# Substitutions in a minibinder for the ribonuclease P protein

The binder covers an exposed strand edge on the ribonuclease P protein component from Planctomycetota, along with the neighboring face of the sheet and parts of the nearby helices. Nonpolar side chains dot this surface, among many arginines and lysines.

Target sequence: MSDPAPDNLRFPKEARLRAKSDFDLVFSDKRTAADHRLVVHGRPHAGAARLGLVVSRKVGGAVTRNRWKRLLREAFRLERHGLPALDLVCIPRPKARPDLAELRRSLRELSARIARQWDPTA

Starting binder, 72 residues: ESEKGREAYERMMRLFREAFPDVDVEFEFGKPLSSKDLGEALVMAMEIAAGIHPAPESILEEIRRAYREAFQ

Computed backbone of the complex, before any changes:
Amino acid sequence: MSDPAPDNLRFPKEARLRAKSDFDLVFSDKRTAADHRLVVHGRPHAGAARLGLVVSRKVGGAVTRNRWKRLLREAFRLERHGLPALDLVCIPRPKARPDLAELRRSLRELSARIARQWDPTA
Amino acid sequence: ESEKGREAYERMMRLFREAFPDVDVEFEFGKPLSSKDLGEALVMAMEIAAGIHPAPESILEEIRRAYREAFQ
Repeated sequence: MSDPAPDNLRFPKEARLRAKSDFDLVFSDKRTAADHRLVVHGRPHAGAARLGLVVSRKVGGAVTRNRWKRLLREAFRLERHGLPALDLVCIPRPKARPDLAELRRSLRELSARIARQWDPTA
Repeated sequence: ESEKGREAYERMMRLFREAFPDVDVEFEFGKPLSSKDLGEALVMAMEIAAGIHPAPESILEEIRRAYREAFQ
């Protein structure tokens, strides 16, 4: 099973380089993972996982964005006991449709991928 | 956490909202979080948002500088 997220481009070296790509992240490091619903950035945190949300108007109007935020909070609440010790910043992708069960799966899988890439021994 | 760190984070958040009026940012952290942790998270969010929405580079650089000066 292949995962294209780890091969994303590095930080832009010039101001104009990829600024318009929706989910072509400037980070090409171990702290980022993505699927068709979310981009997730993680950083180590001693203790329980914590959630950050970055929700662009490109995903929809205020009602749609509030639904994304509500579902992500609920997915996080339901999954937090099994999530790795990371601060997780979650970014909904514009063409995805929010669904609680799918977001729970994305959160589990993407966070585990970040944790493996960041520090497999610590 | 220091009063300087808190003030730096608050300034960074104001600048973020000016640069990205079309992006909702919320940090739903369940444990006490230092201003340094919040500042680092906000720089991450800024780099993500800049990949989605154009923003004035001068404001982005000011956010980065505020983080470095307060927390480095």

The binder's first strand pairs with the target's strand edge, with backbone hydrogen bonds from D24, E26 and E28 to target V55, L53 and L51. Its second helix lies across the sheet, over target H41, R43, V89 and I91.

All structures and binding outcomes here are computer predictions, not measurements. Each mutant is compared with the parent sequence, meaning the best design so far.

## 1. I48→A

Can I order I48→A without worrying about losing binding? Yes, predicted binding improves greatly, and this mutant becomes the parent sequence.

On the second helix, alanine packs against target H41 and I91, as isoleucine does. The binder shifts, however, bringing its D24 against target K69, its V43 against target F27 and its I52 against target I91. The smaller side chain probably lets the helix settle better on the sheet.

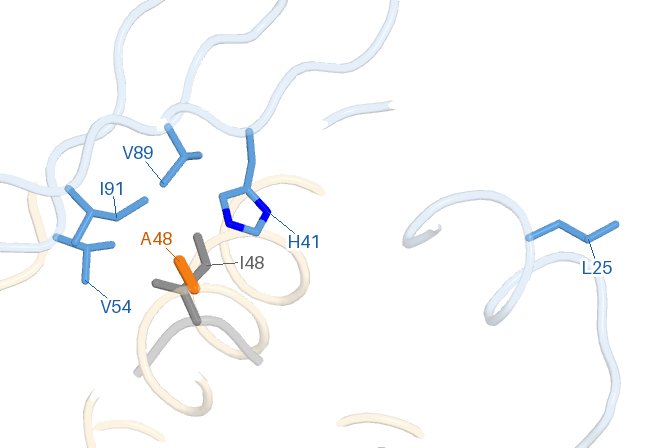
I48→A is shown with the old side chain gray, the new one orange, and target residues, including H41, V89 and I91, blue. Dashes in these pictures mark polar contacts in a single prediction; a bond that most other predictions lack is treated as absent in the text.

## 2. I52→D

If I52→D were adopted, would it be worth keeping? No, computed binding declines sharply.

Isoleucine, at the end of the second helix, rests against target S56, K58 and I91. Aspartate keeps the backbone hydrogen bond to K58 but gives up that packing. Binder A48 also leaves target I91, and binder H53 leaves target K58, suggesting that this end of the helix loosens.

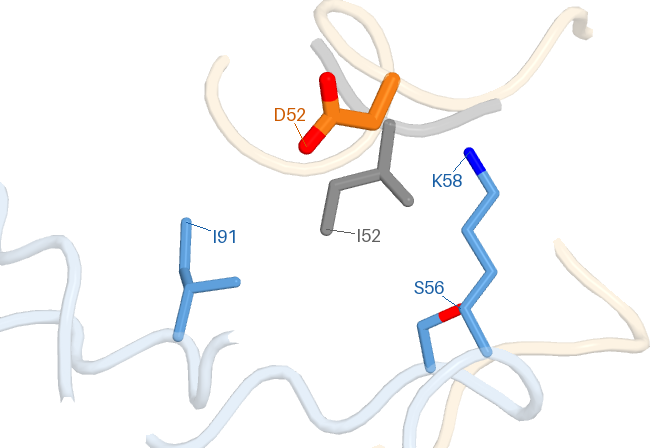
I52→D is shown with target S56, K58 and I91.

## 3. E61→Q

True or false: relative to the parent sequence, E61→Q would favor binding. False; predicted binding is about the same, so E61 stays.

Neither side chain at this third-helix position makes lasting contact with the target, which may be why removing the charge matters little.

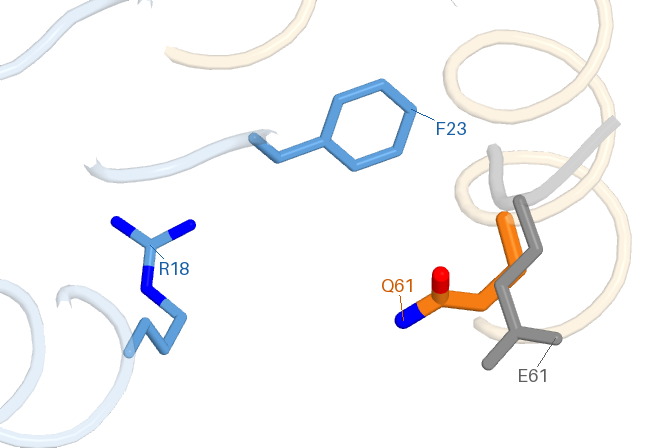
E61→Q is shown with target R18 and F23.

## 4. A48→S

Can I order A48→S without risking binding? No, binding is expected to drop steeply.

Serine still touches target H41 and I91, but binder I52 loses its backbone hydrogen bond to target K58. A hydroxyl is costly to bury without a partner, so this position probably needs to be nonpolar as well as small.

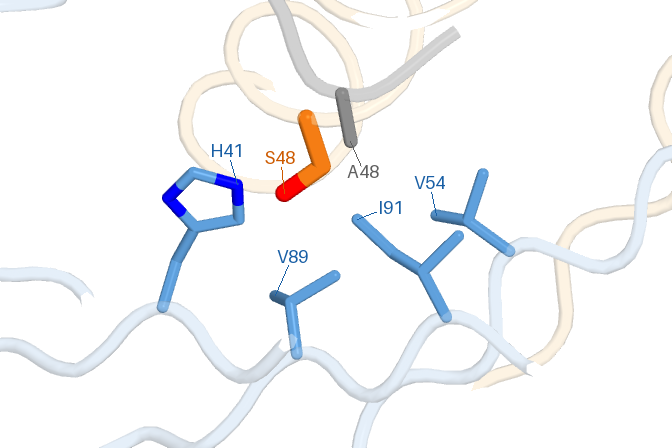
A48→S is shown with target H41, V54, V89 and I91.

## 5. A41→L

Would A41→L be worth keeping for binding purposes? Yes, modelled binding improves, and L41 joins the parent sequence.

Alanine on the second helix has no stable contact, whereas leucine reaches target R50 and D87, plausibly filling unused space. Binder D37 also packs against target R50, while binder E28 gains contact with target F76 and a salt bridge to target R77.

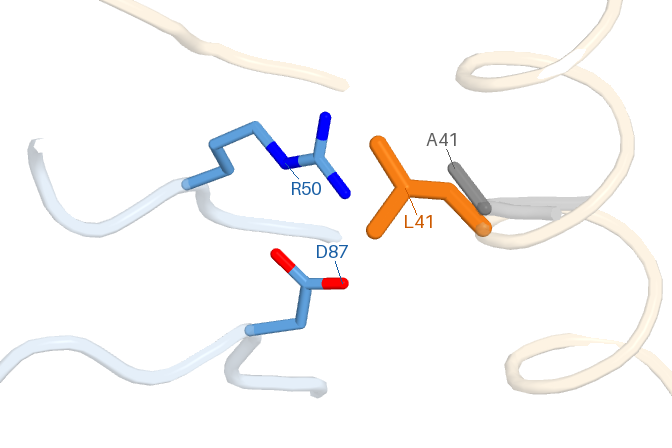
A41→L is shown with target R50 and D87.

## 6. E1→Q

True or false: E1→Q would strengthen binding. False; the prediction hardly moves, and E1 remains.

The binder's first residue stays clear of the target in both forms. Elsewhere, binder F29 gains packing with target L51, L53 and R73, while binder E28 loses its backbone bond and packing with target L51, and binder E26 stops packing against target K69. The contacts do not explain how so distant a substitution would cause this exchange.

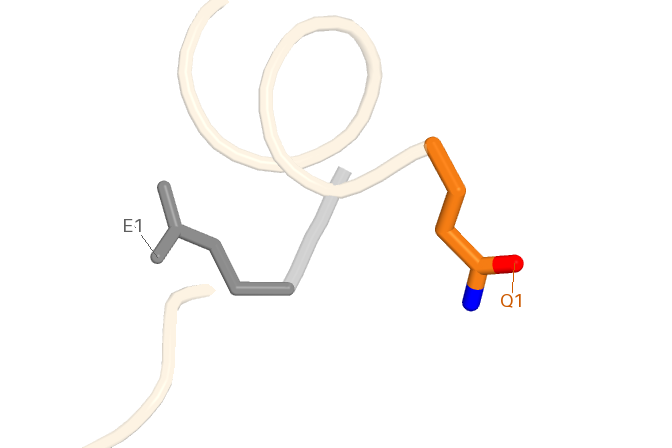
E1→Q is shown with the old binder laid onto the new pose and no target residue near enough to draw.

## 7. E47→Y

Is E47→Y safe to order as far as binding goes? Yes, binding is predicted to hold steady, though with no gain the parent sequence keeps E47.

Glutamate on the second helix only grazes target F27 and K30. Tyrosine packs against that phenylalanine, but binder M44 loses contact with target K30, and the changes may offset each other.

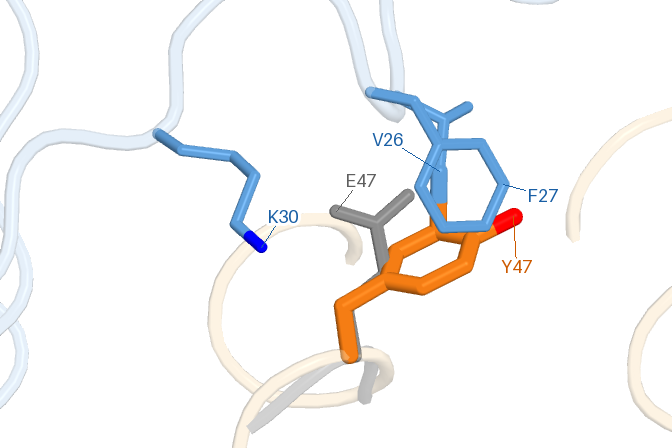
E47→Y is shown with target V26, F27 and K30.

## 8. F29→S

If F29→S were adopted, would it deserve to stay? Yes, predicted binding improves, and S29 is carried forward.

In the loop after the first strand, both residues merely brush target R50 and F76. Binder E40 gains a backbone hydrogen bond to target R43, while binder L33 and D37 stop packing against target R50, and binder M44 against target K30. A small polar residue may suit this loop better than a poorly buried ring, though the contacts give no clear reason.

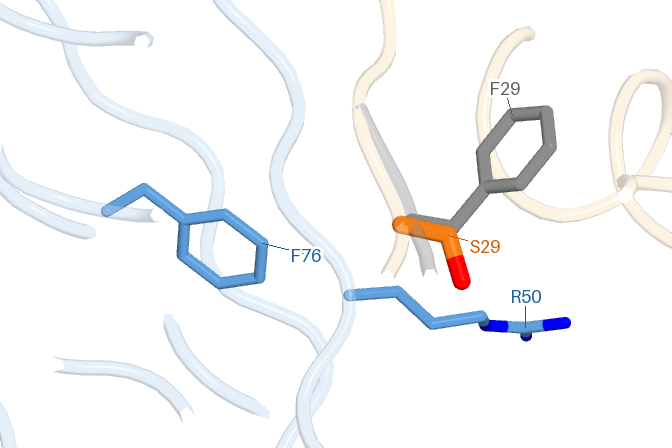
F29→S is shown with target R50 and F76.

## 9. D24→P

True or false: D24→P would favor binding to the target. False; it is predicted to disfavor binding severely.

In the first strand, aspartate makes a backbone hydrogen bond with target V55 and salt bridges with target R65 and K69. The mutant cannot be placed reliably on the target, so its contacts are unknown. Proline lacks both a backbone NH and a charge, and probably disrupts the strand pairing while removing the salt bridges.

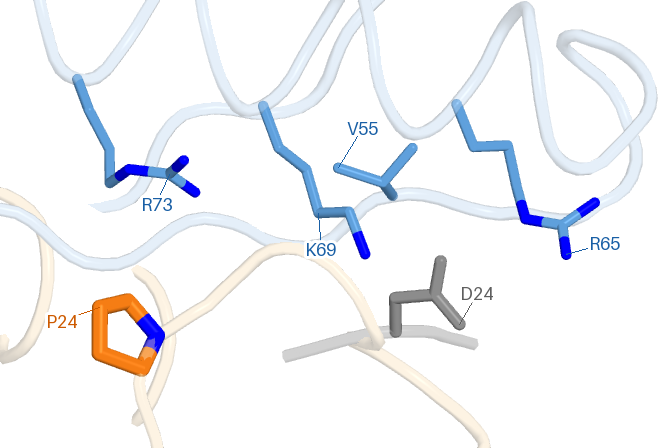
D24→P is laid onto the earlier design's pose, with target V55, R65, K69 and R73.

## 10. D24→E

Can I order D24→E without fear of weaker binding? Yes, computed binding stays about level, and the parent sequence is unchanged.

Glutamate preserves the backbone bond to target V55 and the salt bridges to target R65 and K69, adding packing against R65. Binder E26 gains packing with target L53 as binder V23 loses it with target V54. Either acid appears to serve here.

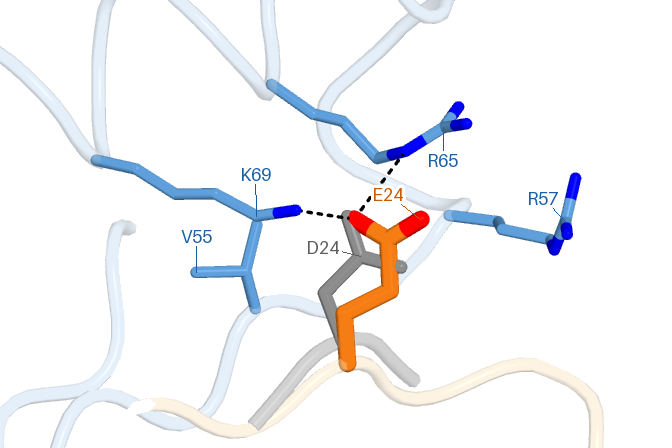
D24→E is shown with target V55, R57, R65 and K69.

## 11. M44→Y

Would M44→Y be worth adopting for binding? Not especially; predicted binding barely changes, so M44 stays.

From the middle of the second helix, both side chains cover target H41, G42, R43, D87 and V89. Tyrosine adds hydrogen bonds to the backbone of target G42 and R43, while binder I52 loses its packing against target K58. The new bonds may only repay the cost of taking the hydroxyl out of water.

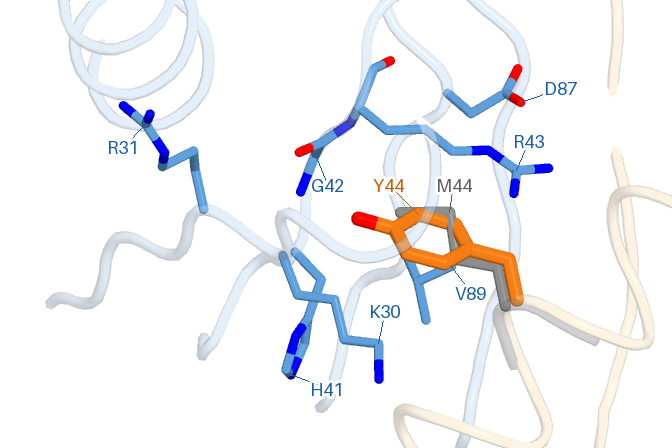
M44→Y is shown with target residues including H41, G42, R43, D87 and V89.

## 12. G30→Y

True or false: G30→Y would bind better than the parent sequence. False; modelled binding is essentially unaffected, and G30 remains.

This loop glycine scarcely reaches target R80. Tyrosine lies against it, but binder E28 loses its salt bridge to target R77, possibly cancelling any benefit.

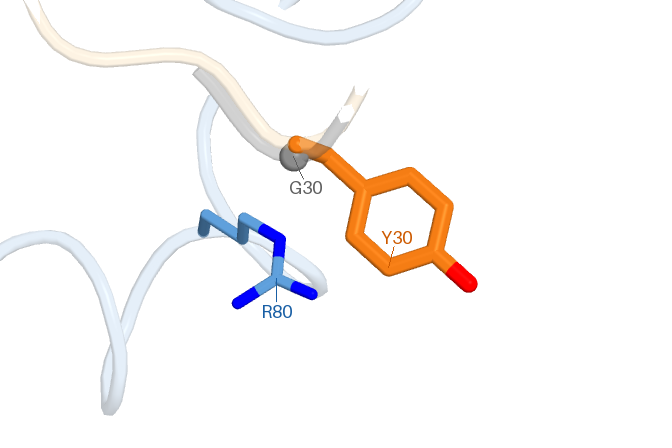
G30→Y is shown with target R80.

## 13. I52→D

Can I order I52→D without losing binding, now that the parent sequence carries L41 and S29? Yes, binding is expected to hold steady, though I52 is retained.

Aspartate again gives up packing against target K58 and I91, but here it makes a salt bridge to K58 as well as a backbone hydrogen bond. Binder E28 also gains packing with target R73. The salt bridge, absent in mutant 2, may compensate for the lost packing, so the same substitution can fare differently in another background.

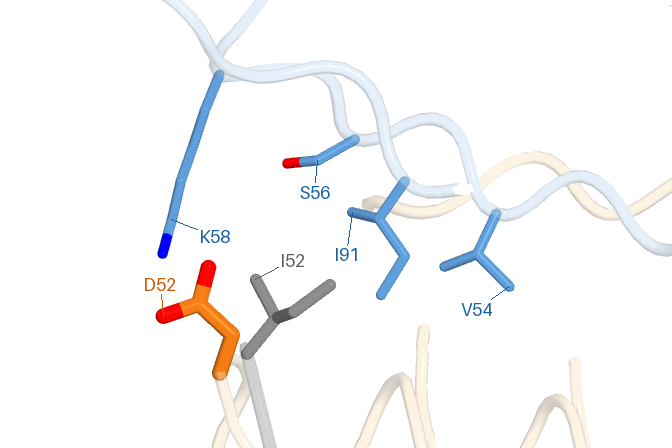
I52→D is shown with target V54, S56, K58 and I91.

## 14. E28→M

If E28→M were adopted, would it earn its place? Not especially; computed binding is little changed, and E28 stays.

Methionine keeps the strand's backbone bond to target L51 and trades the salt bridge with target R77 for added packing against target L53 and R73. Binder E26 also packs against L53 and R73 but loses its hold on target K69, while binder R68 meets target F23. Packing seems to replace charge pairing about evenly.

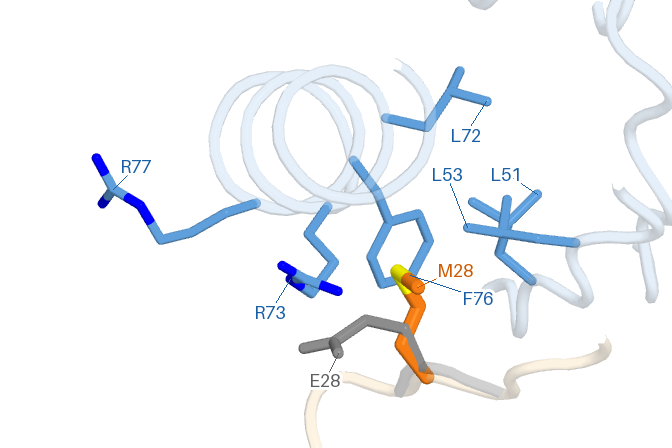
E28→M is shown with target L51, L53, L72, R73, F76 and R77.

## 15. E28→Y

True or false: E28→Y would favor binding. False; predicted binding is much the same, and the parent sequence stands.

Tyrosine likewise keeps the backbone bond, loses the salt bridge and reaches target L53 and R73, also hydrogen bonding to the latter. Binder M44 gains contact with target K30. Such different side chains faring alike suggests a tolerant position.

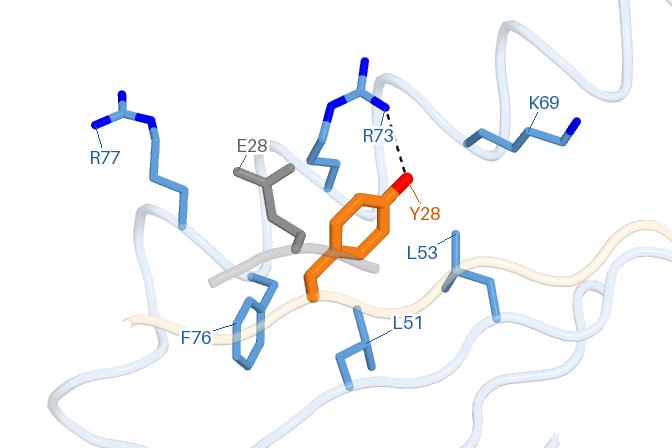
E28→Y is shown with target L51, L53, K69, R73, F76 and R77.

## 16. A48→L

Can I order A48→L without worrying about binding? No, predicted binding drops, so A48 stays.

Alanine now sits lightly over target H41, V89 and I91, and leucine packs against them all. Binder D37 gains packing with target R50, and binder E40 swaps its backbone hydrogen bond to target R43 for a salt bridge. As with isoleucine, bulk here probably keeps the helix from its best seating, despite the added contact.

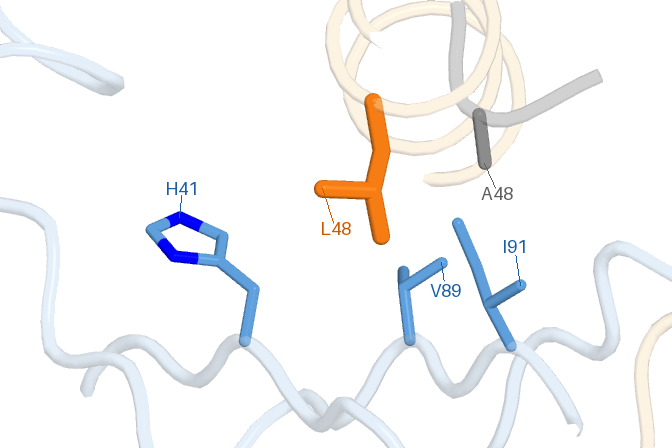
A48→L is shown with target H41, V89 and I91.

## What this target wants from a binder

The best design is mutant 8, which combines I48→A, A41→L and F29→S. It is predicted to bind far better than the start, with a confidently modelled interface.

Final sequence: ESEKGREAYERMMRLFREAFPDVDVEFESGKPLSSKDLGELLVMAMEAAAGIHPAPESILEEIRRAYREAFQ

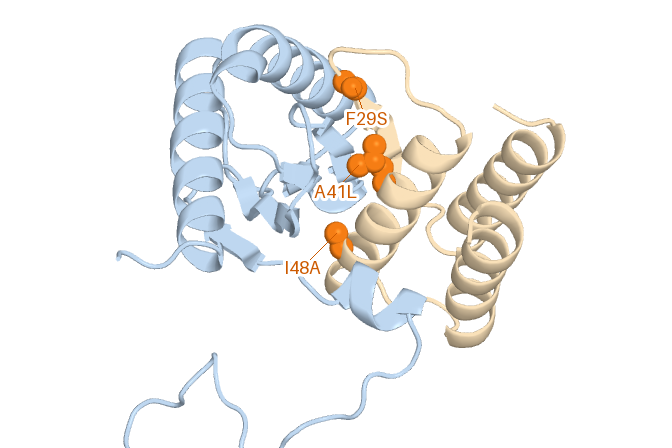
The whole final complex is shown with the target pale blue, the binder pale orange, and the side chains that differ from the start as orange spheres.

The predictions favor a binder strand that pairs with target V55, L53 and L51 through positions 24, 26 and 28, with acids at 24 and 26 facing target R65, K69 and R73. Position 24 accepts either acid, while 28 accepts glutamate, methionine or tyrosine.

On the binder's second helix, they favor leucine at 41, a large side chain such as methionine or tyrosine at 44, and small, nonpolar alanine at 48. Isoleucine is the safer choice at 52, where aspartate is tolerated in only one of the backgrounds tried. In the loop, serine is preferred to phenylalanine at 29, and tyrosine at 30, as at helix position 47, adds contact without predicted benefit. The predictions argue against proline at 24 and against either bulk or a hydroxyl at 48.